Mutating a minibinder against an FMN-dependent NADH-azoreductase

The binder covered a patch formed by a helix near the target's C-terminus, the end of an earlier helix, and the loops that follow each. Leucine, cysteine and proline side chains gave this surface a nonpolar middle, bordered by charged residues and tyrosines. The target was an FMN-dependent NADH-azoreductase from Eubacteriales, and the binder was a 75-residue miniprotein. All structures were computed, and every statement about binding rested on a prediction of the interface, with nothing measured.

Target sequence: MNANTVKEECSSDRKLLLVFFGSPHKNGTSAKLLTAFLEPFYGNAEIRIINAYEQNIAPCLGCNLCASEQTCSQRDFDELDLLIRRADAIVVATPVYNLGFPAPLKAIIDRTQRYYAARFSLGISKPIEKHKTAVLLVTCGSPASEDADVLYRQLKRVFSVTNTALKGMAVWADTDALGGHSTFANARKAAQDLALAILCEMCYHKM

Starting binder: MVYFDEDDNEEESEEERELKRLFIRMLRALLEKIEKVRENGGSGGKTEEKLEKLYKAIRALIAWYPEMRRRLRQR

In silico complex, binder last:
């Protein structure tokens, strides 16, 4: 074995897939859909999963410091800021709670206000320079999936200030239905098709 | 307007779109094989060995695609 050859191959950059997981249930329907999405990435990308219910990210204080400086008055977001800047792709996996994101995930989303302020108050055209793509994986108990469209529209606006193109969503609806997981097969296929699209996009953006 | 996408505004050629479709089709086939191995296999070492080979094929495709796309764009 040649140590120099192994070093060169092992030193190649791996792409980062950043996951925001918004469910309080580590083994629920959102987790199951995310697991299916992640299948083609294992061993092929670095996967960082941010569990919103475990991160203890405080809500935005509305203090407006980010309108005067590229910073936040709260330090708890610093690691997420670095991850967002480094990520090659983002996936958000979440249930729908009252036509919205669960509160801990919404708190994280609201902290992207610093990028909005950098662009529109500080005049910085690209607060996040690295372009990336994203998808949304949504679960809801009812058969109607129209609530997922509300989440998608909100997220698309959020990603516009993080240089992130939201490419689509997969919805696992009717998860409360009698018969268990009879609707999962279609949702799994949709999530995996999105995963393949994300893989393709990640190949355009080498380090 | 498209300031957030790419600095280059060049459209993909038909050859690039065909390469992308081929790449996606090959990845989908590998994913389907992974699912079949997981459905048919137990927790044995042979199942893990088959999965490892399929993941290696995915990695090879991921390395192959950007190189081929790069060659098409240099023409």

In the starting model, the binder's first helix laid F23, I24, L27 and L31 along target L196 and C200, while its R28, E35 and R38 formed salt bridges with target D193, R188 and E39, respectively. The second helix ran from target E39 and Y42 to C203 and Y204. Each step mutated the current lead, meaning the best design so far, beginning with this one.

Step 1 introduced D7K+R28M+Y65G, and predicted affinity fell sharply. Binder D7, in the N-terminal loop, had no steady partner, but R28 had paired with target D193 and touched L196, and binder Y65 had rested against target C200, C203 and Y204. The variant could not be placed reliably on the target. Losing a salt bridge, removing a ring and putting flexible glycine in a helix were all plausible causes, which this step could not separate.

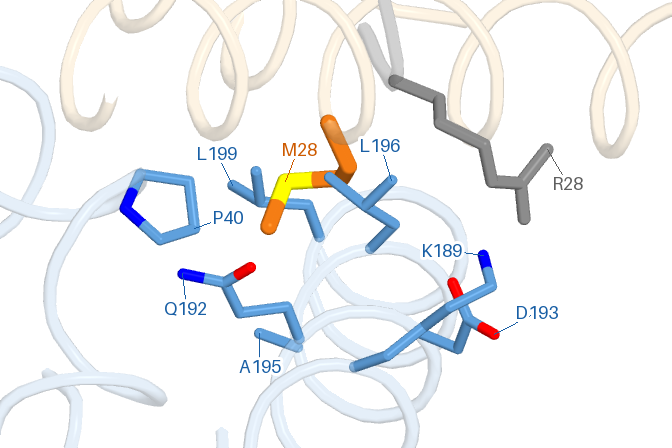
R28M is shown with the old side chain in gray, the new one in orange and target residues, including K189, D193 and L196, in blue. These views use one predicted model apiece and draw its polar contacts as dashes; only those that persist from model to model count as bonds in the text.

Step 2, Y65F, left predicted binding about the same. On the second helix, phenylalanine kept the contacts with target C200, C203 and Y204 but gave up the hydrogen bond to Y204, which binder E12 now also touched. The hydroxyl appeared dispensable as long as the ring remained. The mutation was not kept.

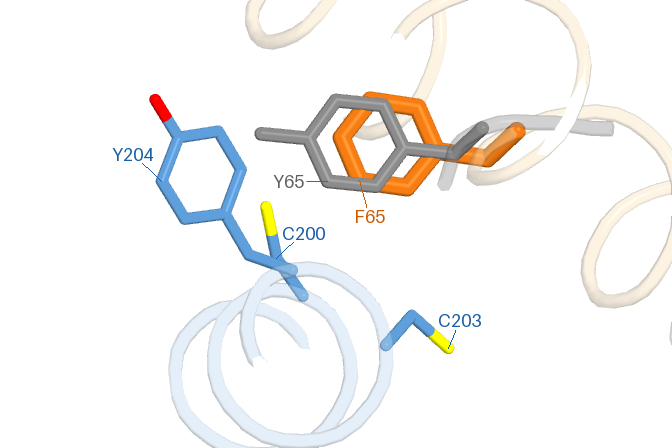
Y65F is shown beside target C200, C203 and Y204.

Step 3 tested Y55F, whose predicted effect was strongly negative. Binder Y55, on the second helix, had lain against target E39 and Y42 and made a hydrogen bond to E39. With only its hydroxyl removed, no dependable binding arrangement emerged. This suggested that the hydrogen bond helped anchor that end of the helix, and the tyrosine stayed.

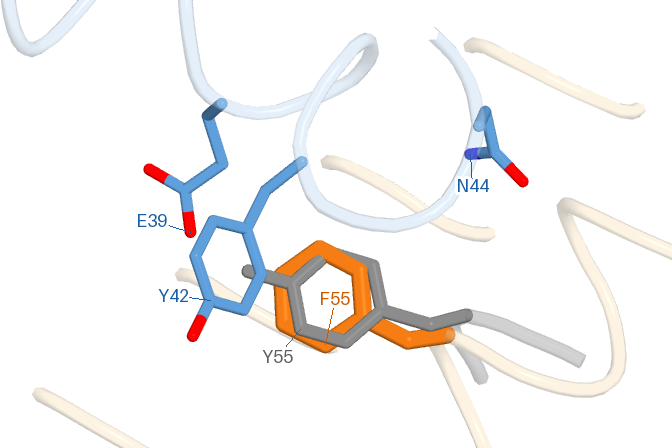
Y55F is shown with target E39, Y42 and N44.

In step 4, Y65V was predicted to impair binding severely. The tyrosine had spanned target C200, C203 and Y204, whereas the valine variant had no well-defined position on the target. Since phenylalanine had been tolerated, the likely problem was that valine is too short to cover this patch, and it is also less suited to a helix.

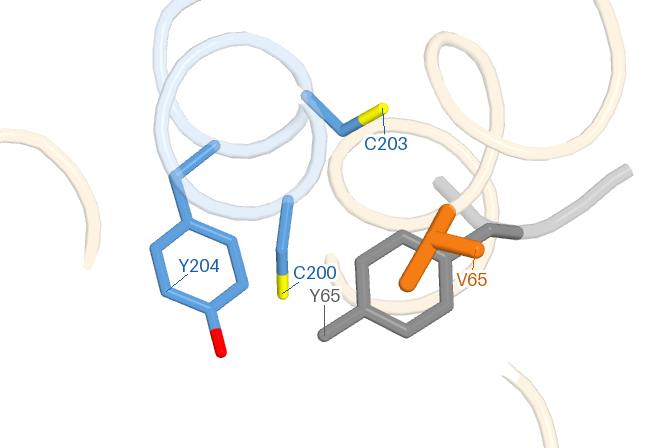
Y65V is shown next to target C200, C203 and Y204.

Step 5 made E6A, with an essentially neutral predicted effect. The glutamate, in the binder's N-terminal loop, had made no consistent contact, and alanine only grazed target K167 and E201. Binder R59 gained a backbone hydrogen bond to target N44, without evident benefit. The starting design remained the current lead.

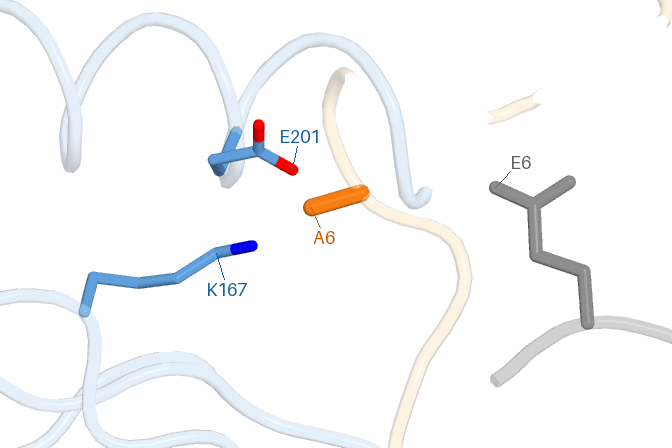
E6A is shown near target K167 and E201.

Step 6 combined L31I+R59M+R70T and was predicted to destabilize the complex greatly. Binder L31 had sat among target E39, P40 and L196, bridging the two target helices. On the binder's second helix, R59 had touched target N44, while R70 had no regular partner. The new model was too uncertain to show contacts. Isoleucine branches closer to the backbone and may have fitted the leucine's site poorly, but the other mutations could also have contributed.

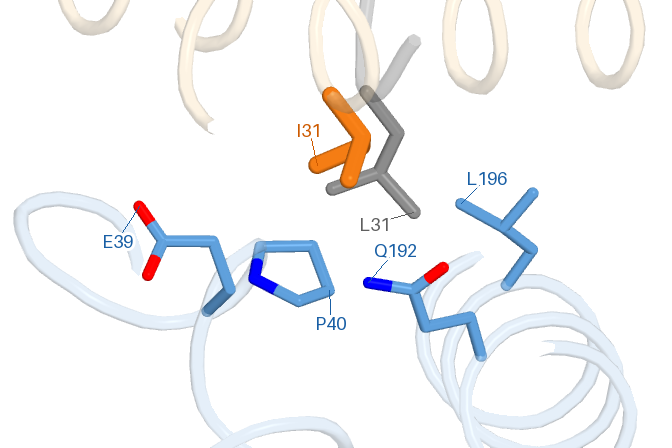
L31I is shown among target E39, P40, Q192 and L196.

With L31D in step 7, predicted affinity fell steeply. The leucine's packing against target E39, P40 and L196 gave way to a complex that could not be modelled with confidence. Aspartate would put a negative charge into a largely nonpolar site beside a target glutamate, so lost packing, the cost of shedding water and charge repulsion were all reasonable explanations.

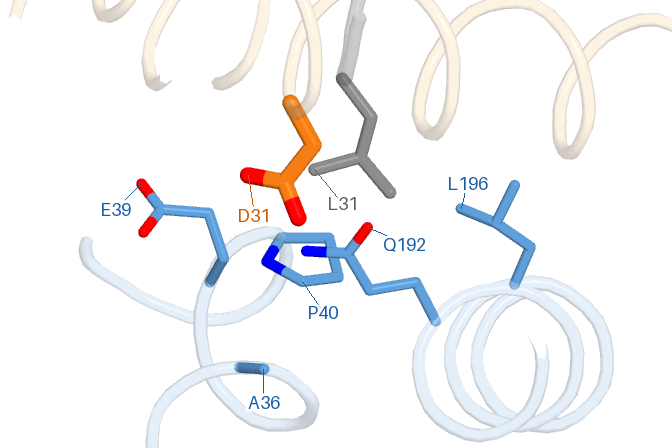
L31D is shown with target A36, E39, P40, Q192 and L196.

Step 8, I34N, had a large negative predicted effect. Binder I34, on the first helix, had leaned on target E39, and the asparagine variant found no reliable placement. That lone partner hardly explained so large a loss. The isoleucine may have sheltered the bonds that target E39 made with binder R38 and Y55, or supported the binder's own fold.

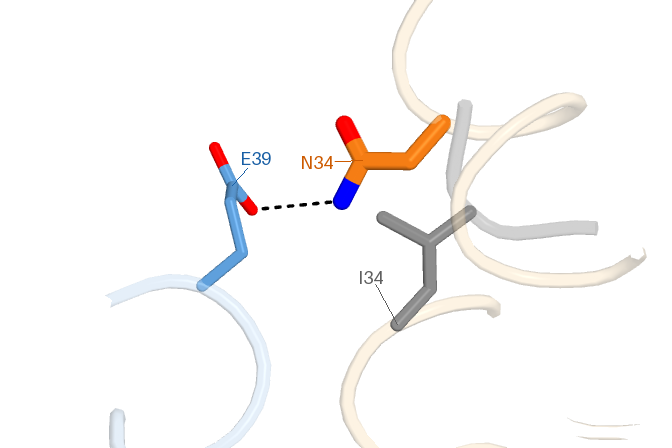
I34N is shown beside target E39.

In step 9, R69A was predicted to impair binding. Binder R69, late in the second helix, had rested on target Y204, and after truncation to alanine the binding arrangement became uncertain. A long side chain seemed necessary to reach that ring. The current lead was still the starting design.

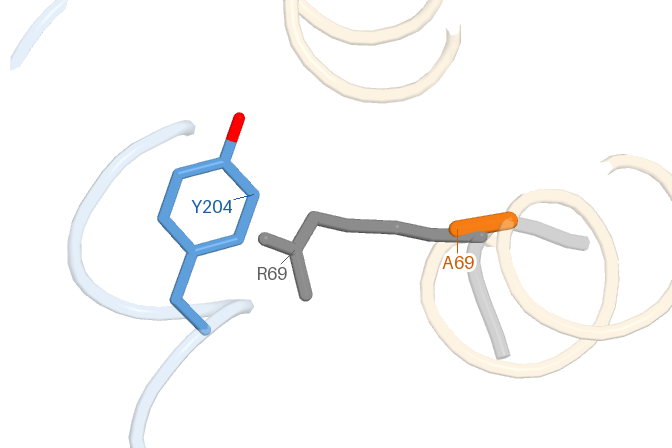
R69A is shown with target Y204.

Step 10 introduced I62V, and predicted affinity rose. The isoleucine, on the second helix, had contacted target N44, L199 and C203. Valine retained L199 and C203, and binder R59 gained a backbone hydrogen bond to target N44. Trimming one carbon may have let the helix settle more comfortably. The new hydrogen bond was a less convincing cause, because it had also appeared in the neutral step 5. This variant became the current lead.

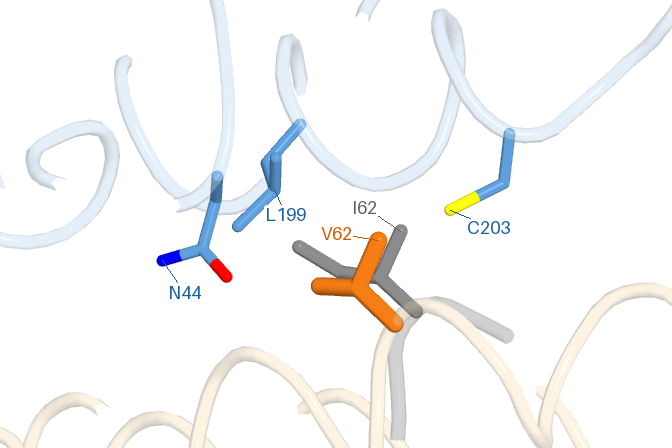
I62V is shown against target N44, L199 and C203.

Step 11, V62Y, was predicted to destabilize the complex severely. Valine had fitted against target L199 and C203, but tyrosine yielded no trustworthy model of the interface. Together with the preference for valine over isoleucine, this pointed to a tight space with little room for a ring. Valine was retained.

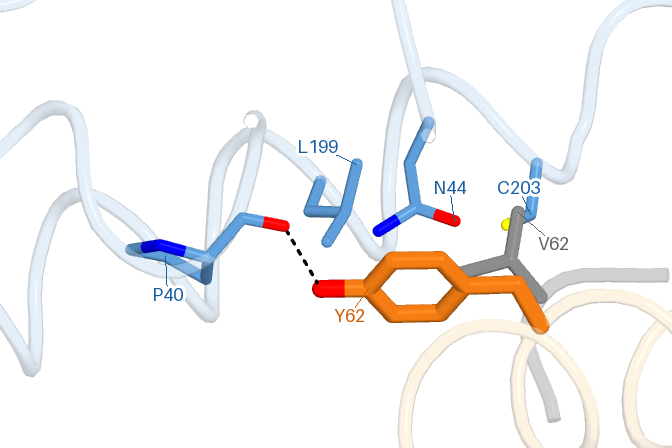
V62Y is shown among target P40, N44, L199 and C203.

For Y55L in step 12, the predicted effect was strongly negative. In the current lead, binder Y55 hydrogen-bonded to target E39 and lay against Y42, while the leucine variant could not be positioned with any certainty. Both leucine and phenylalanine lack a hydroxyl, which supported the inference that nonpolar bulk alone was insufficient here.

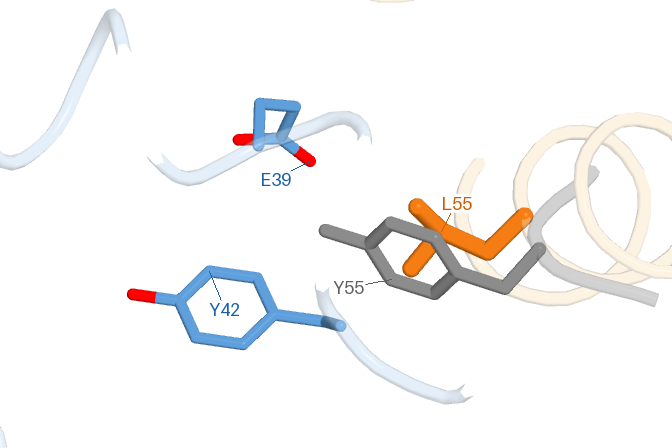
Y55L is shown beside target E39 and Y42.

Step 13 made E35N, which was predicted to improve binding. In the current lead, this first-helix glutamate hydrogen-bonded to target Q192 but no longer showed its initial salt bridge. Asparagine kept the bond to Q192 and also packed against target R188. The binder shifted, bringing its V62 against target N44. It lost the contacts of its L27 with target L199 and its R28 with target L196, as well as the backbone hydrogen bond from its R59 to target N44. The shorter, neutral amide may have allowed a better overall seating, though these mixed changes gave no clear cause. E35N was carried forward with I62V.

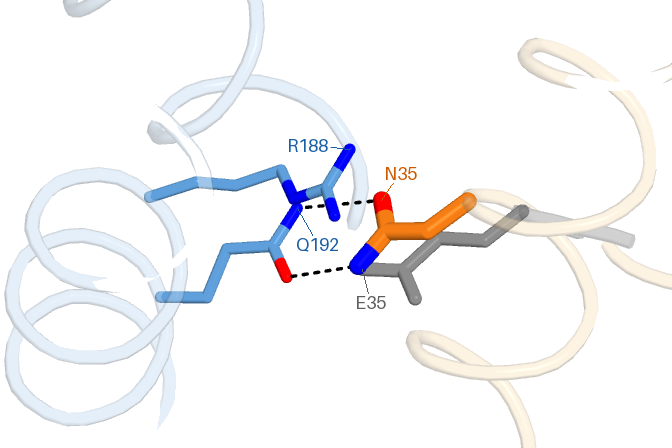
E35N is shown with target R188 and Q192.

Step 14 combined M1Q+F4I+R69M, and the predicted effect was positive. In the current lead, binder loop residues M1 and F4 had no stable contacts. Afterwards Q1 brushed target V171 and A190, and I4 rested on the nonpolar target L194. Binder M69 preserved the arginine's contact with target Y204, suggesting, alongside the alanine result, that reach mattered more than charge. The binder shifted again, adding contacts from its V62 to target C203 and its P66 to target Y204, plus a hydrogen bond from its R73 to Y204. No single mutation could be credited, and all three entered the current lead.

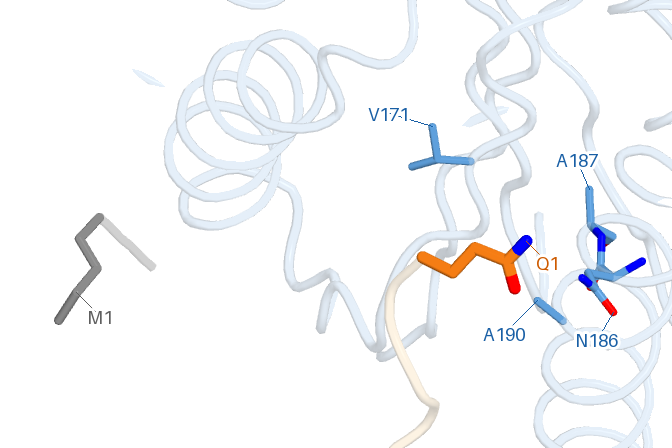
M1Q is shown near target V171, N186, A187 and A190.

Step 15 tested L27F+N35E+R59Y, and predicted affinity fell by a wide margin. Binder L27 had touched target L196, binder N35 had engaged target R188 and Q192, and binder R59 had lain against target G43. The variant gave no credible bound structure. Two new rings may have crowded the interface, and N35E undid an earlier gain, but their separate contributions were unknown. None was kept.

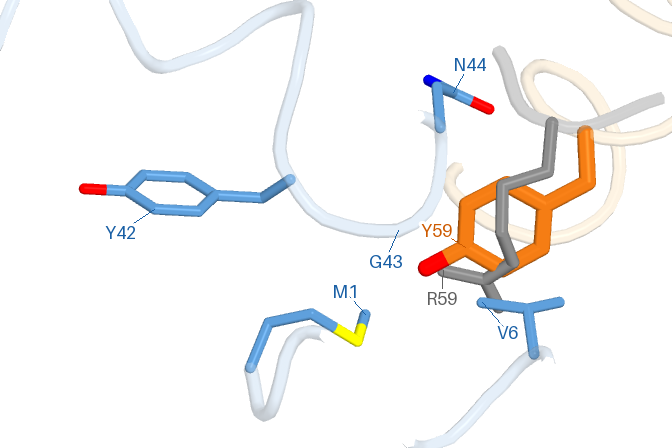
R59Y is shown with target residues including Y42, G43 and N44.

The best design overall came from step 14 and carried M1Q+F4I+E35N+I62V+R69M. Its predicted binding was far better than that of the starting design, and its interface was modelled with confidence.

Final binder: QVYIDEDDNEEESEEERELKRLFIRMLRALLEKINKVRENGGSGGKTEEKLEKLYKAIRALVAWYPEMMRRLRQR

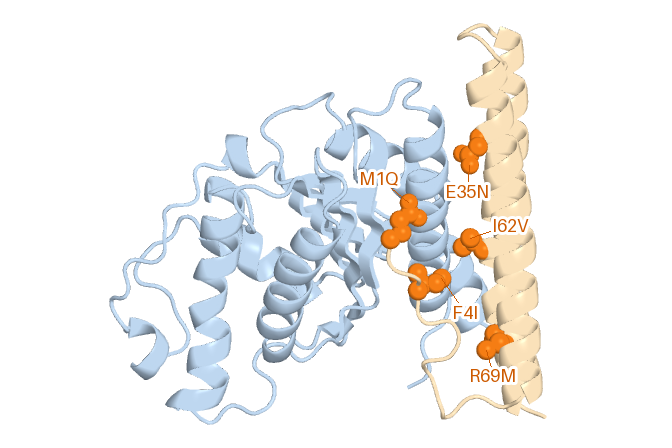
The whole final complex is shown with the target in pale blue, the binder in pale orange and the side chains that differ from the start as orange spheres.

Against this target, the predictions favored a nonpolar first-helix face, with binder F23, I24, L27 and L31 covering target L196, C200 and P40. Leucine at binder position 31 was strongly preferred to aspartate, and isoleucine at 34 to asparagine. Target E39 was best served by a hydrogen-bonding tyrosine at binder position 55, accompanied by a salt bridge from binder R38. At the polar edge, the models favored asparagine at binder position 35 beside target Q192 and R188. The final model also paired binder R28 with target D193 and the binder's own E39 with target R188, although none of these salt bridges was tested alone.

Along the rest of the second helix, the predictions favored a small branched residue at 62, an aromatic ring at 65 and a long side chain at 69, together covering target L199, C200, C203 and Y204. An isoleucine at binder position 4 reaching target L194 was supported only as part of a combination. The changes to avoid, by the same predictions, were charge or polarity at 31 and 34, loss of the hydroxyl at 55, bulk at 62, and short side chains at 65 or 69.